The target is a bacterial HPr domain-containing protein.

Target sequence: MAEKRITIKNKSGLHARPAAIFVQVANKYDSEIIVKKGKLEINGKSIMGILMLAAGKGSQVTLKVDGEDAEKAMAELEQVLAGELEEK

Starting minibinder sequence: SVIERIREMLRKKFAGENSEDVKDIMEGVVEEISQYVKKGMSPKELAEMLEEFIKKAKKILKEEPGENAEDIKILIRVLEAVREELKEMANQ

Every structure and every change in binding described here comes from computation, not from measurement.

## Trial 1

With p.Ile25Tyr + p.Glu32Asn + p.Lys56Glu, computed binding falls sharply. In the starting design, Ile25 rests against the target's Ala16 and Leu51, and Lys56 against its Met52. Glu32 hydrogen-bonds to the target's Ser46 and the backbone of Ile47 and Met48. The variant cannot be placed reliably, so no single replacement can be blamed, and the starting sequence remains the working design.

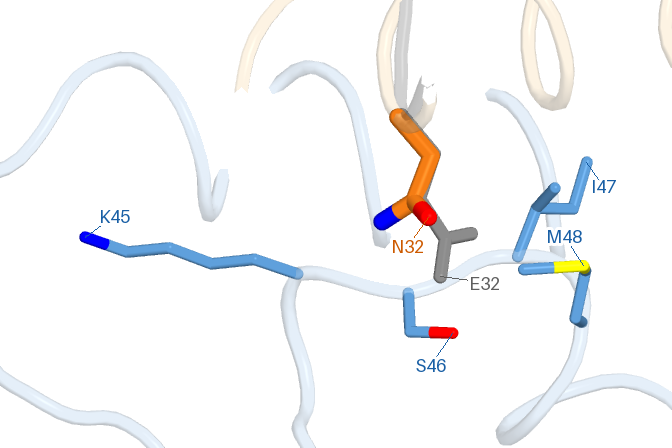
Close-up of p.Glu32Asn laid onto the earlier design's pose, with the old side chain gray, the new one orange and target Ser46, Ile47 and Met48 blue. Throughout, dashed lines are the polar contacts of just the one model drawn; the discussion ignores those that don't recur across predictions.

## Trial 2

The replacements p.Gly28Ala + p.Ser42Thr + p.Glu88Lys leave computed binding essentially unchanged. Gly28 only grazes the target's Ile47, and alanine's methyl group makes that a fuller contact, apparently too small a gain to matter. Binder positions 42 and 88 have no lasting contact with the target. Nothing is kept.

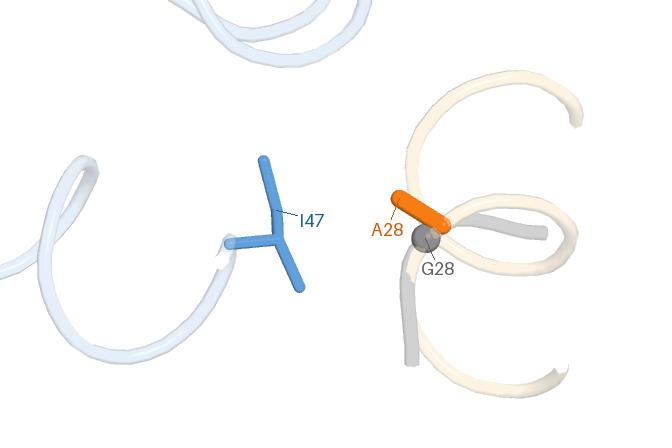
Close-up of p.Gly28Ala with target Ile47.

## Trial 3

The predicted effect of p.Lys56Arg + p.Ile60Thr + p.Ile72Val is neutral. Arg56 lies against the target's Met52 as lysine did, while the smaller Thr60 loosens its contact there. Val72, like isoleucine, only brushes the target's Leu51, and now Ala54 too. The binder's Asn68 gains a hydrogen bond to the backbone of target Ala55, perhaps offsetting the loss. The working design stands.

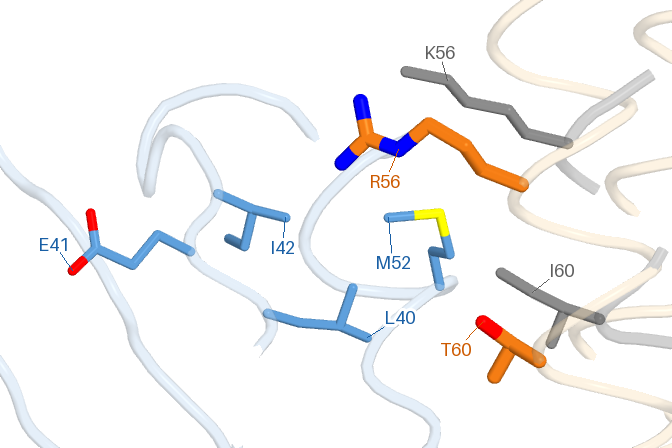
Close-up of p.Lys56Arg + p.Ile60Thr with target Leu40, Glu41, Ile42 and Met52.

## Trial 4

The variant p.Gly28Glu + p.Phe53Arg outperforms the working design in silico. Where glycine offered almost nothing, Glu28 lies against the target's Ala20 and Ile47 and hydrogen-bonds to its Gln24. Arg53 retains phenylalanine's contacts with target Met48 and Met52, and the binder's Asn68 gains a hydrogen bond to the backbone of target Leu14. Glutamate's reach and polar tip offer a plausible explanation, though neither replacement is tested alone. Both are carried forward.

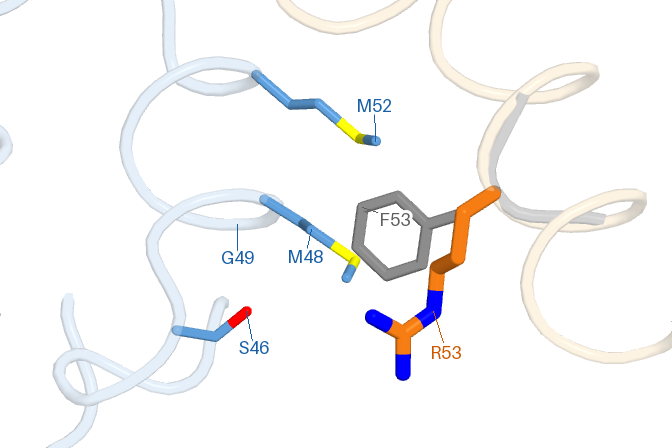
Close-up of p.Phe53Arg with target Ser46, Met48, Gly49 and Met52.

## Trial 5

Computed binding goes up with p.Asp21Ser + p.Pro65Ala + p.Leu79Ile. Ser21 touches the target's Ala16 more lightly than aspartate did, and Ile79 meets its Met48 just as leucine did. Binder position 65, in a loop, stays out of contact, and Asn68 loses its bond to target Leu14. These contacts do not explain the gain. All three replacements join the working design.

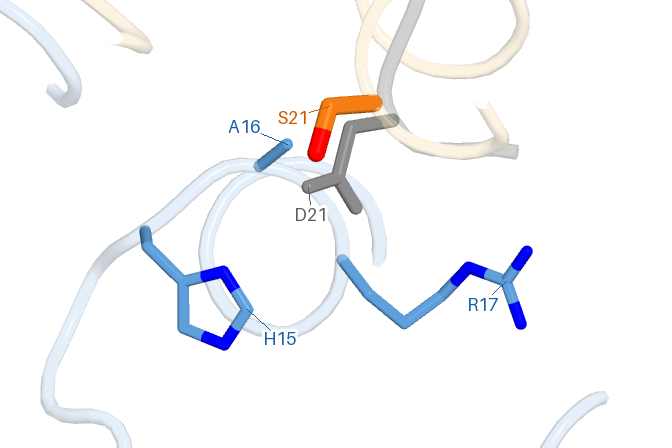
Close-up of p.Asp21Ser with target His15, Ala16 and Arg17.

## Trial 6

For p.Glu32Asp + p.Ile72Ala + p.Ile79Met, the predicted effect is strongly negative. Asp32 still hydrogen-bonds to the target's Ser46 but loses the bond to the backbone of Ile47. Those target residues begin a helix, where exposed backbone NH groups suit a carboxylate, and aspartate may be too short to reach them.

Ala72 also gives up light contacts with target Leu51 and Ala54. Met79 stays against target Met48, but the binder's Leu50 comes away from it. The set is dropped.

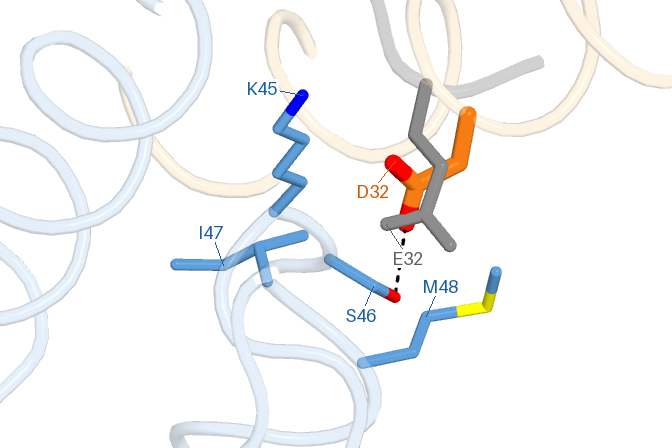
Close-up of p.Glu32Asp with target Ser46, Ile47 and Met48.

## Trial 7

The combination p.Ser21Thr + p.Val29Glu + p.Ile72Thr underperforms badly in silico. The original side chains sit lightly against the target: Ser21 by Ala16, Val29 by Ile47, and Ile72 by Leu51 and Ala54. No dependable binding arrangement emerges for the variant. Putting a charge and a hydroxyl in place of hydrophobic groups could disturb either the interface or the binder's own fold. None is retained.

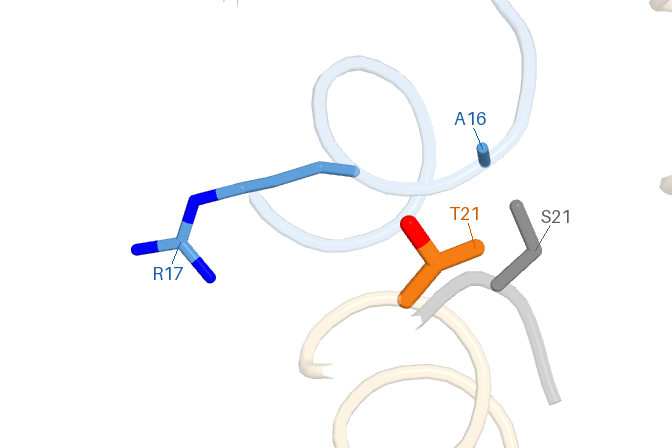
Close-up of p.Ser21Thr with target Ala16 and Arg17.

## Trial 8

Computed binding goes down with p.Ile25Val + p.Glu64Arg. Valine, one carbon smaller than isoleucine, keeps contact with the target's Leu51 but loses Ala16. Glu64 sat at the fringe of target Lys37 and Ala54; Arg64 settles against Ala54 and hydrogen-bonds to its backbone, but brings a positive charge near Lys37. The binder's Asp24 also makes less contact with target Arg17. Lost packing and repulsion may both contribute, and the pair is discarded.

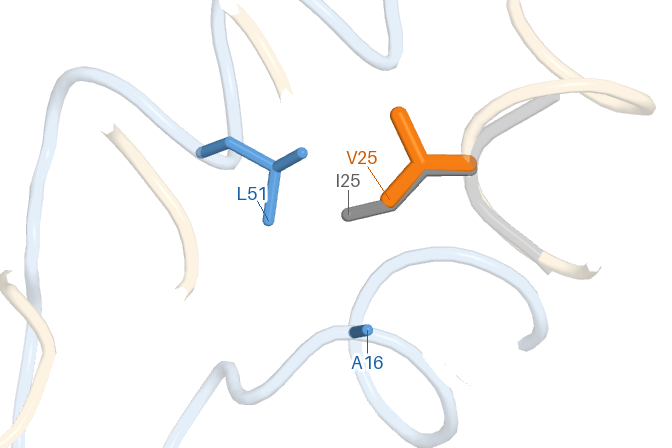
Close-up of p.Ile25Val with target Ala16 and Leu51.

## Trial 9

With p.Ile60Arg + p.Glu64Gln, computed binding holds about level. Arg60 keeps isoleucine's contact with the target's Met52 and adds hydrogen bonds to the backbone of target Met52 and Leu53, while approaching the like-charged Lys37. Gln64 sits more closely against target Ala54 than glutamate did. The new contacts may compensate for the repulsion. The working design is unchanged.

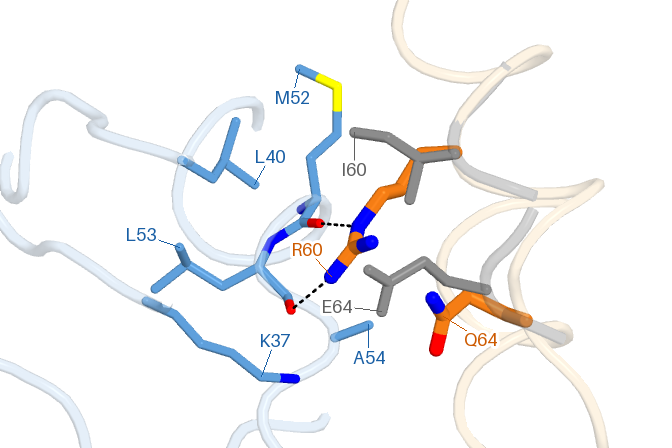
Close-up of p.Ile60Arg + p.Glu64Gln with target Lys37, Met52, Leu53 and Ala54.

## Trial 10

The pair p.Ile25Lys + p.Glu32Asp has a large negative predicted effect. The model finds no trustworthy placement, so the new contacts are unknown. Lysine would bring a charge to the nonpolar spot that Ile25 fills by the target's Ala16 and Leu51. Aspartate again shortens the side chain that bonds to target Ser46 and Ile47. Either could be costly, and neither is kept.

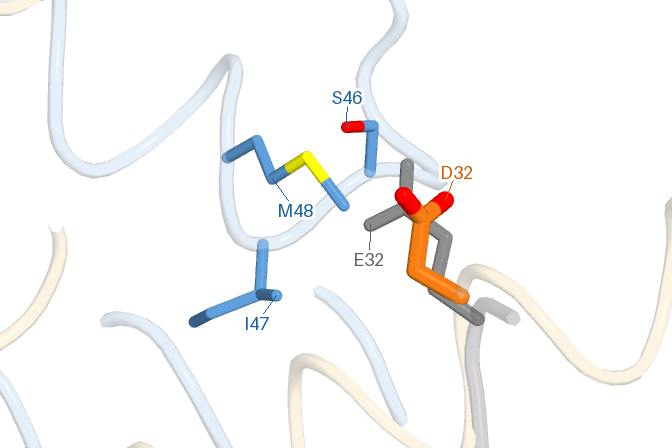
Close-up of p.Glu32Asp laid onto the earlier design's pose, with target Ser46, Ile47 and Met48.

## Trial 11

The predicted effect of p.Asp24Ile + p.Asn68Leu + p.Glu88Lys is positive. Ile24 gives up aspartate's salt bridge with the target's Arg17 and lies against both Arg17 and Ala16. Leu68 replaces a polar side chain beside target Ala54, and Lys88 remains out of contact. The binder's Glu32 also regains its hydrogen bond to the backbone of target Met48.

A salt bridge exposed to water often contributes little, so covering nonpolar surface may be worth more here. All three replacements enter the working design.

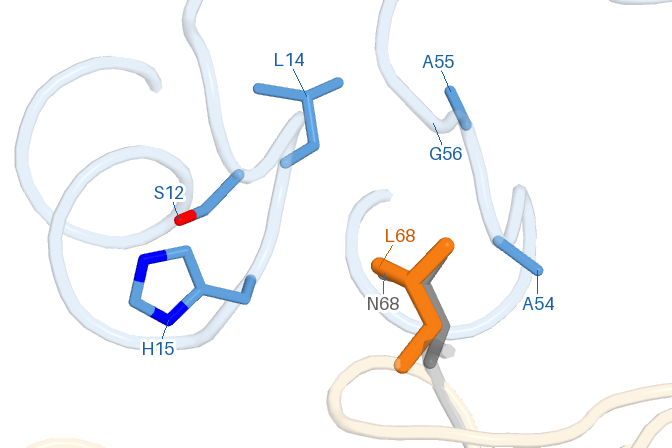
Close-up of p.Asn68Leu with target Leu14, His15, Ala54 and Ala55.

## Trial 12

The variant p.Glu64Arg + p.Ile72Phe underperforms in silico. Arg64 again approaches the target's Lys37, this time losing glutamate's contact with Ala54. Phe72 presses against target Leu51 and Met52, where isoleucine only skimmed Leu51 and Ala54. Meanwhile, the binder's Lys56 and Ala57 leave Met52, and Glu32 loses its backbone bond to target Met48. The bulky ring may displace its neighbors, on top of the charge repulsion. Both replacements are set aside.

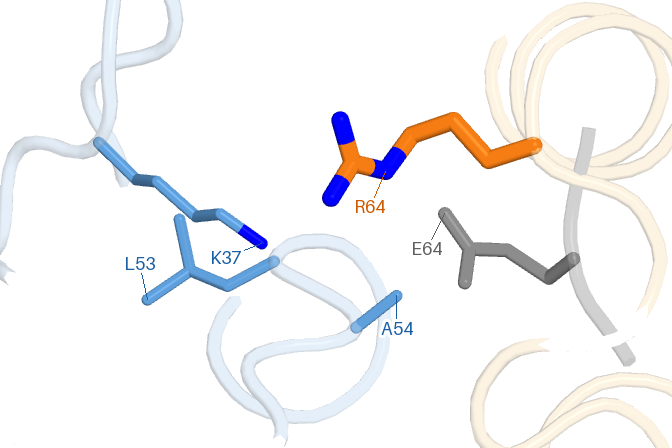
Close-up of p.Glu64Arg with target Lys37, Leu53 and Ala54.

## Trial 13

Computed binding is little changed by p.Arg53Phe + p.Leu68Met. Phe53 adds the target's Met52 to arginine's contact with Met48. Met68 spreads beyond target Ala54 to Leu14, His15, Ala55 and Gly56, and the binder's Glu67 and Ile72 also gain contacts. However, binder Lys56 and Ala57 lose Met52, and Glu64 loses Ala54. Contact seems mostly to be redistributed, and the working design keeps Arg53 and Leu68.

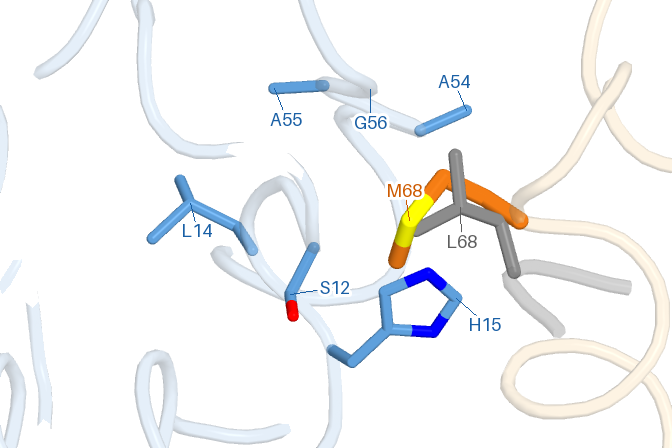
Close-up of p.Leu68Met with target Leu14, His15, Ala54, Ala55 and Gly56.

## Trial 14

With p.Lys56Leu + p.Leu75Asn + p.Ile76Val, the predicted effect is negative. Leu56 preserves contact with the target's Met52, and binder position 76 has no stable contact either way. Leu75 nestled against target Met48 and Leu51; Asn75 keeps Leu51 but trades the packing against Met48 for a backbone hydrogen bond. The binder's Asp71 also loses contact with Leu51. An amide probably suits this hydrophobic patch poorly. The set is not adopted.

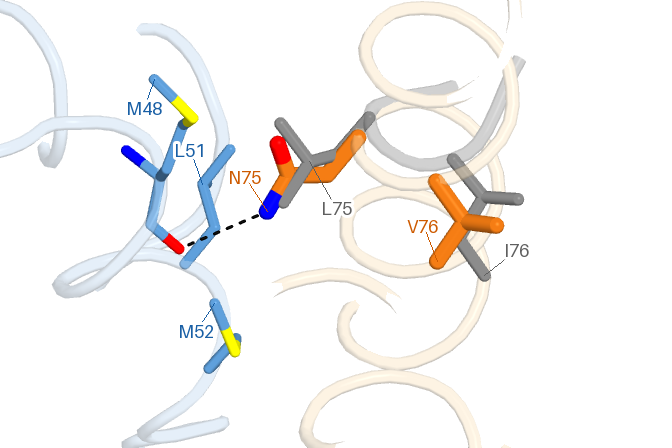
Close-up of p.Leu75Asn + p.Ile76Val with target Met48, Leu51 and Met52.

## Trial 15

The set p.Glu27Gln + p.Ile60Val + p.Ile72Leu performs on a par with the working design in silico. Binder position 27 stays clear of the target. Val60 eases away from the target's Met52 as Leu72 moves against it, and the binder's Asp71 loses contact with target Leu51. One aliphatic side chain may be covering for the other. Nothing is carried forward.

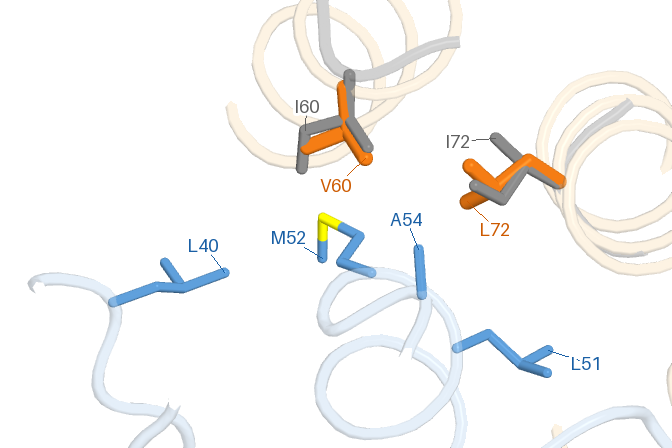
Close-up of p.Ile60Val + p.Ile72Leu with target Leu51, Met52 and Ala54.

## Trial 16

Computed binding drops steeply with p.Ile25Leu + p.Glu32Gln + p.Leu68His. Leu25 keeps the target's Ala16 and Leu51 and adds Ile47. His68 extends from target Ala54 to His15 and Ala55, hydrogen-bonding to the latter's backbone, while the binder's Glu64 loses Ala54. Gln32 still bonds to target Ser46 and Ile47, but no longer to the backbone of Met48. Glutamine has glutamate's length without its charge, so the charge may matter too. The variant is discarded.

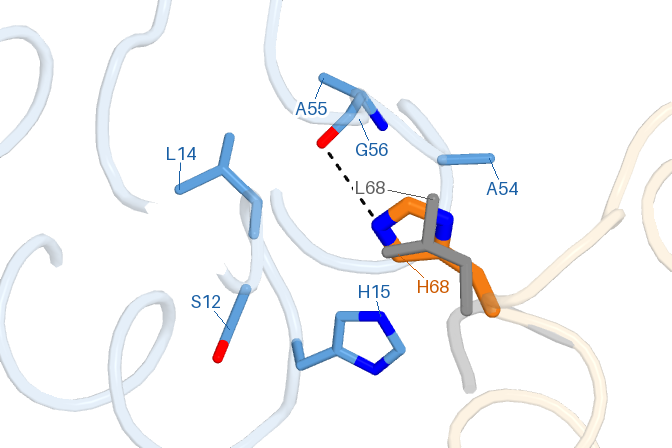
Close-up of p.Leu68His with target Leu14, His15, Ala54 and Ala55.

## The final design

The best design is the working design from trial 11, carrying p.Asp21Ser + p.Asp24Ile + p.Gly28Glu + p.Phe53Arg + p.Pro65Ala + p.Asn68Leu + p.Leu79Ile + p.Glu88Lys. It far outperforms the start in silico, and its interface is predicted with confidence.

Final sequence: SVIERIREMLRKKFAGENSESVKIIMEEVVEEISQYVKKGMSPKELAEMLEERIKKAKKILKEEAGELAEDIKILIRVIEAVREELKKMANQ

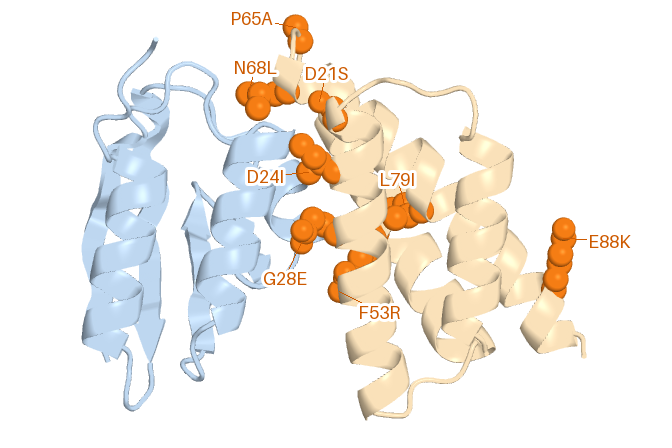
The whole final complex, with the target pale blue, the binder pale orange and side chains that differ from the start as orange spheres.

## What the target wants

The predictions favor hydrophobic cover for the target's Met48, Leu51 and Met52. The binder's Leu75 meets Met48 and Leu51, and Ile25 bridges Leu51 and Ala16. Binder Ile33, Leu50, Arg53 and Ile79 surround Met48, while Lys56, Ala57 and Ile60 meet Met52. Binder positions 53, 56 and 60 appear to tolerate several kinds of side chain.

Among polar contacts, the predictions most consistently favor the binder's Glu32, bonded to target Ser46 and the backbone of Ile47 and Met48. Every variant that alters it fares far worse in silico, although each carries other replacements. Binder Asp71, never varied, bonds to the backbone of target Ala16. Around the edges, the favored designs have Glu28 reaching target Gln24, Ile24 against target Ala16 and Arg17, and Leu68 against target Ala54.

The predictions argue against shortening or neutralizing Glu32, replacing Ile25, making positions 29 or 75 polar, and placing arginine at 64 near the target's Lys37. At binder position 72, they favor a medium-sized aliphatic side chain over a tiny, polar or aromatic one. All of these preferences are inferred from replacements made in groups.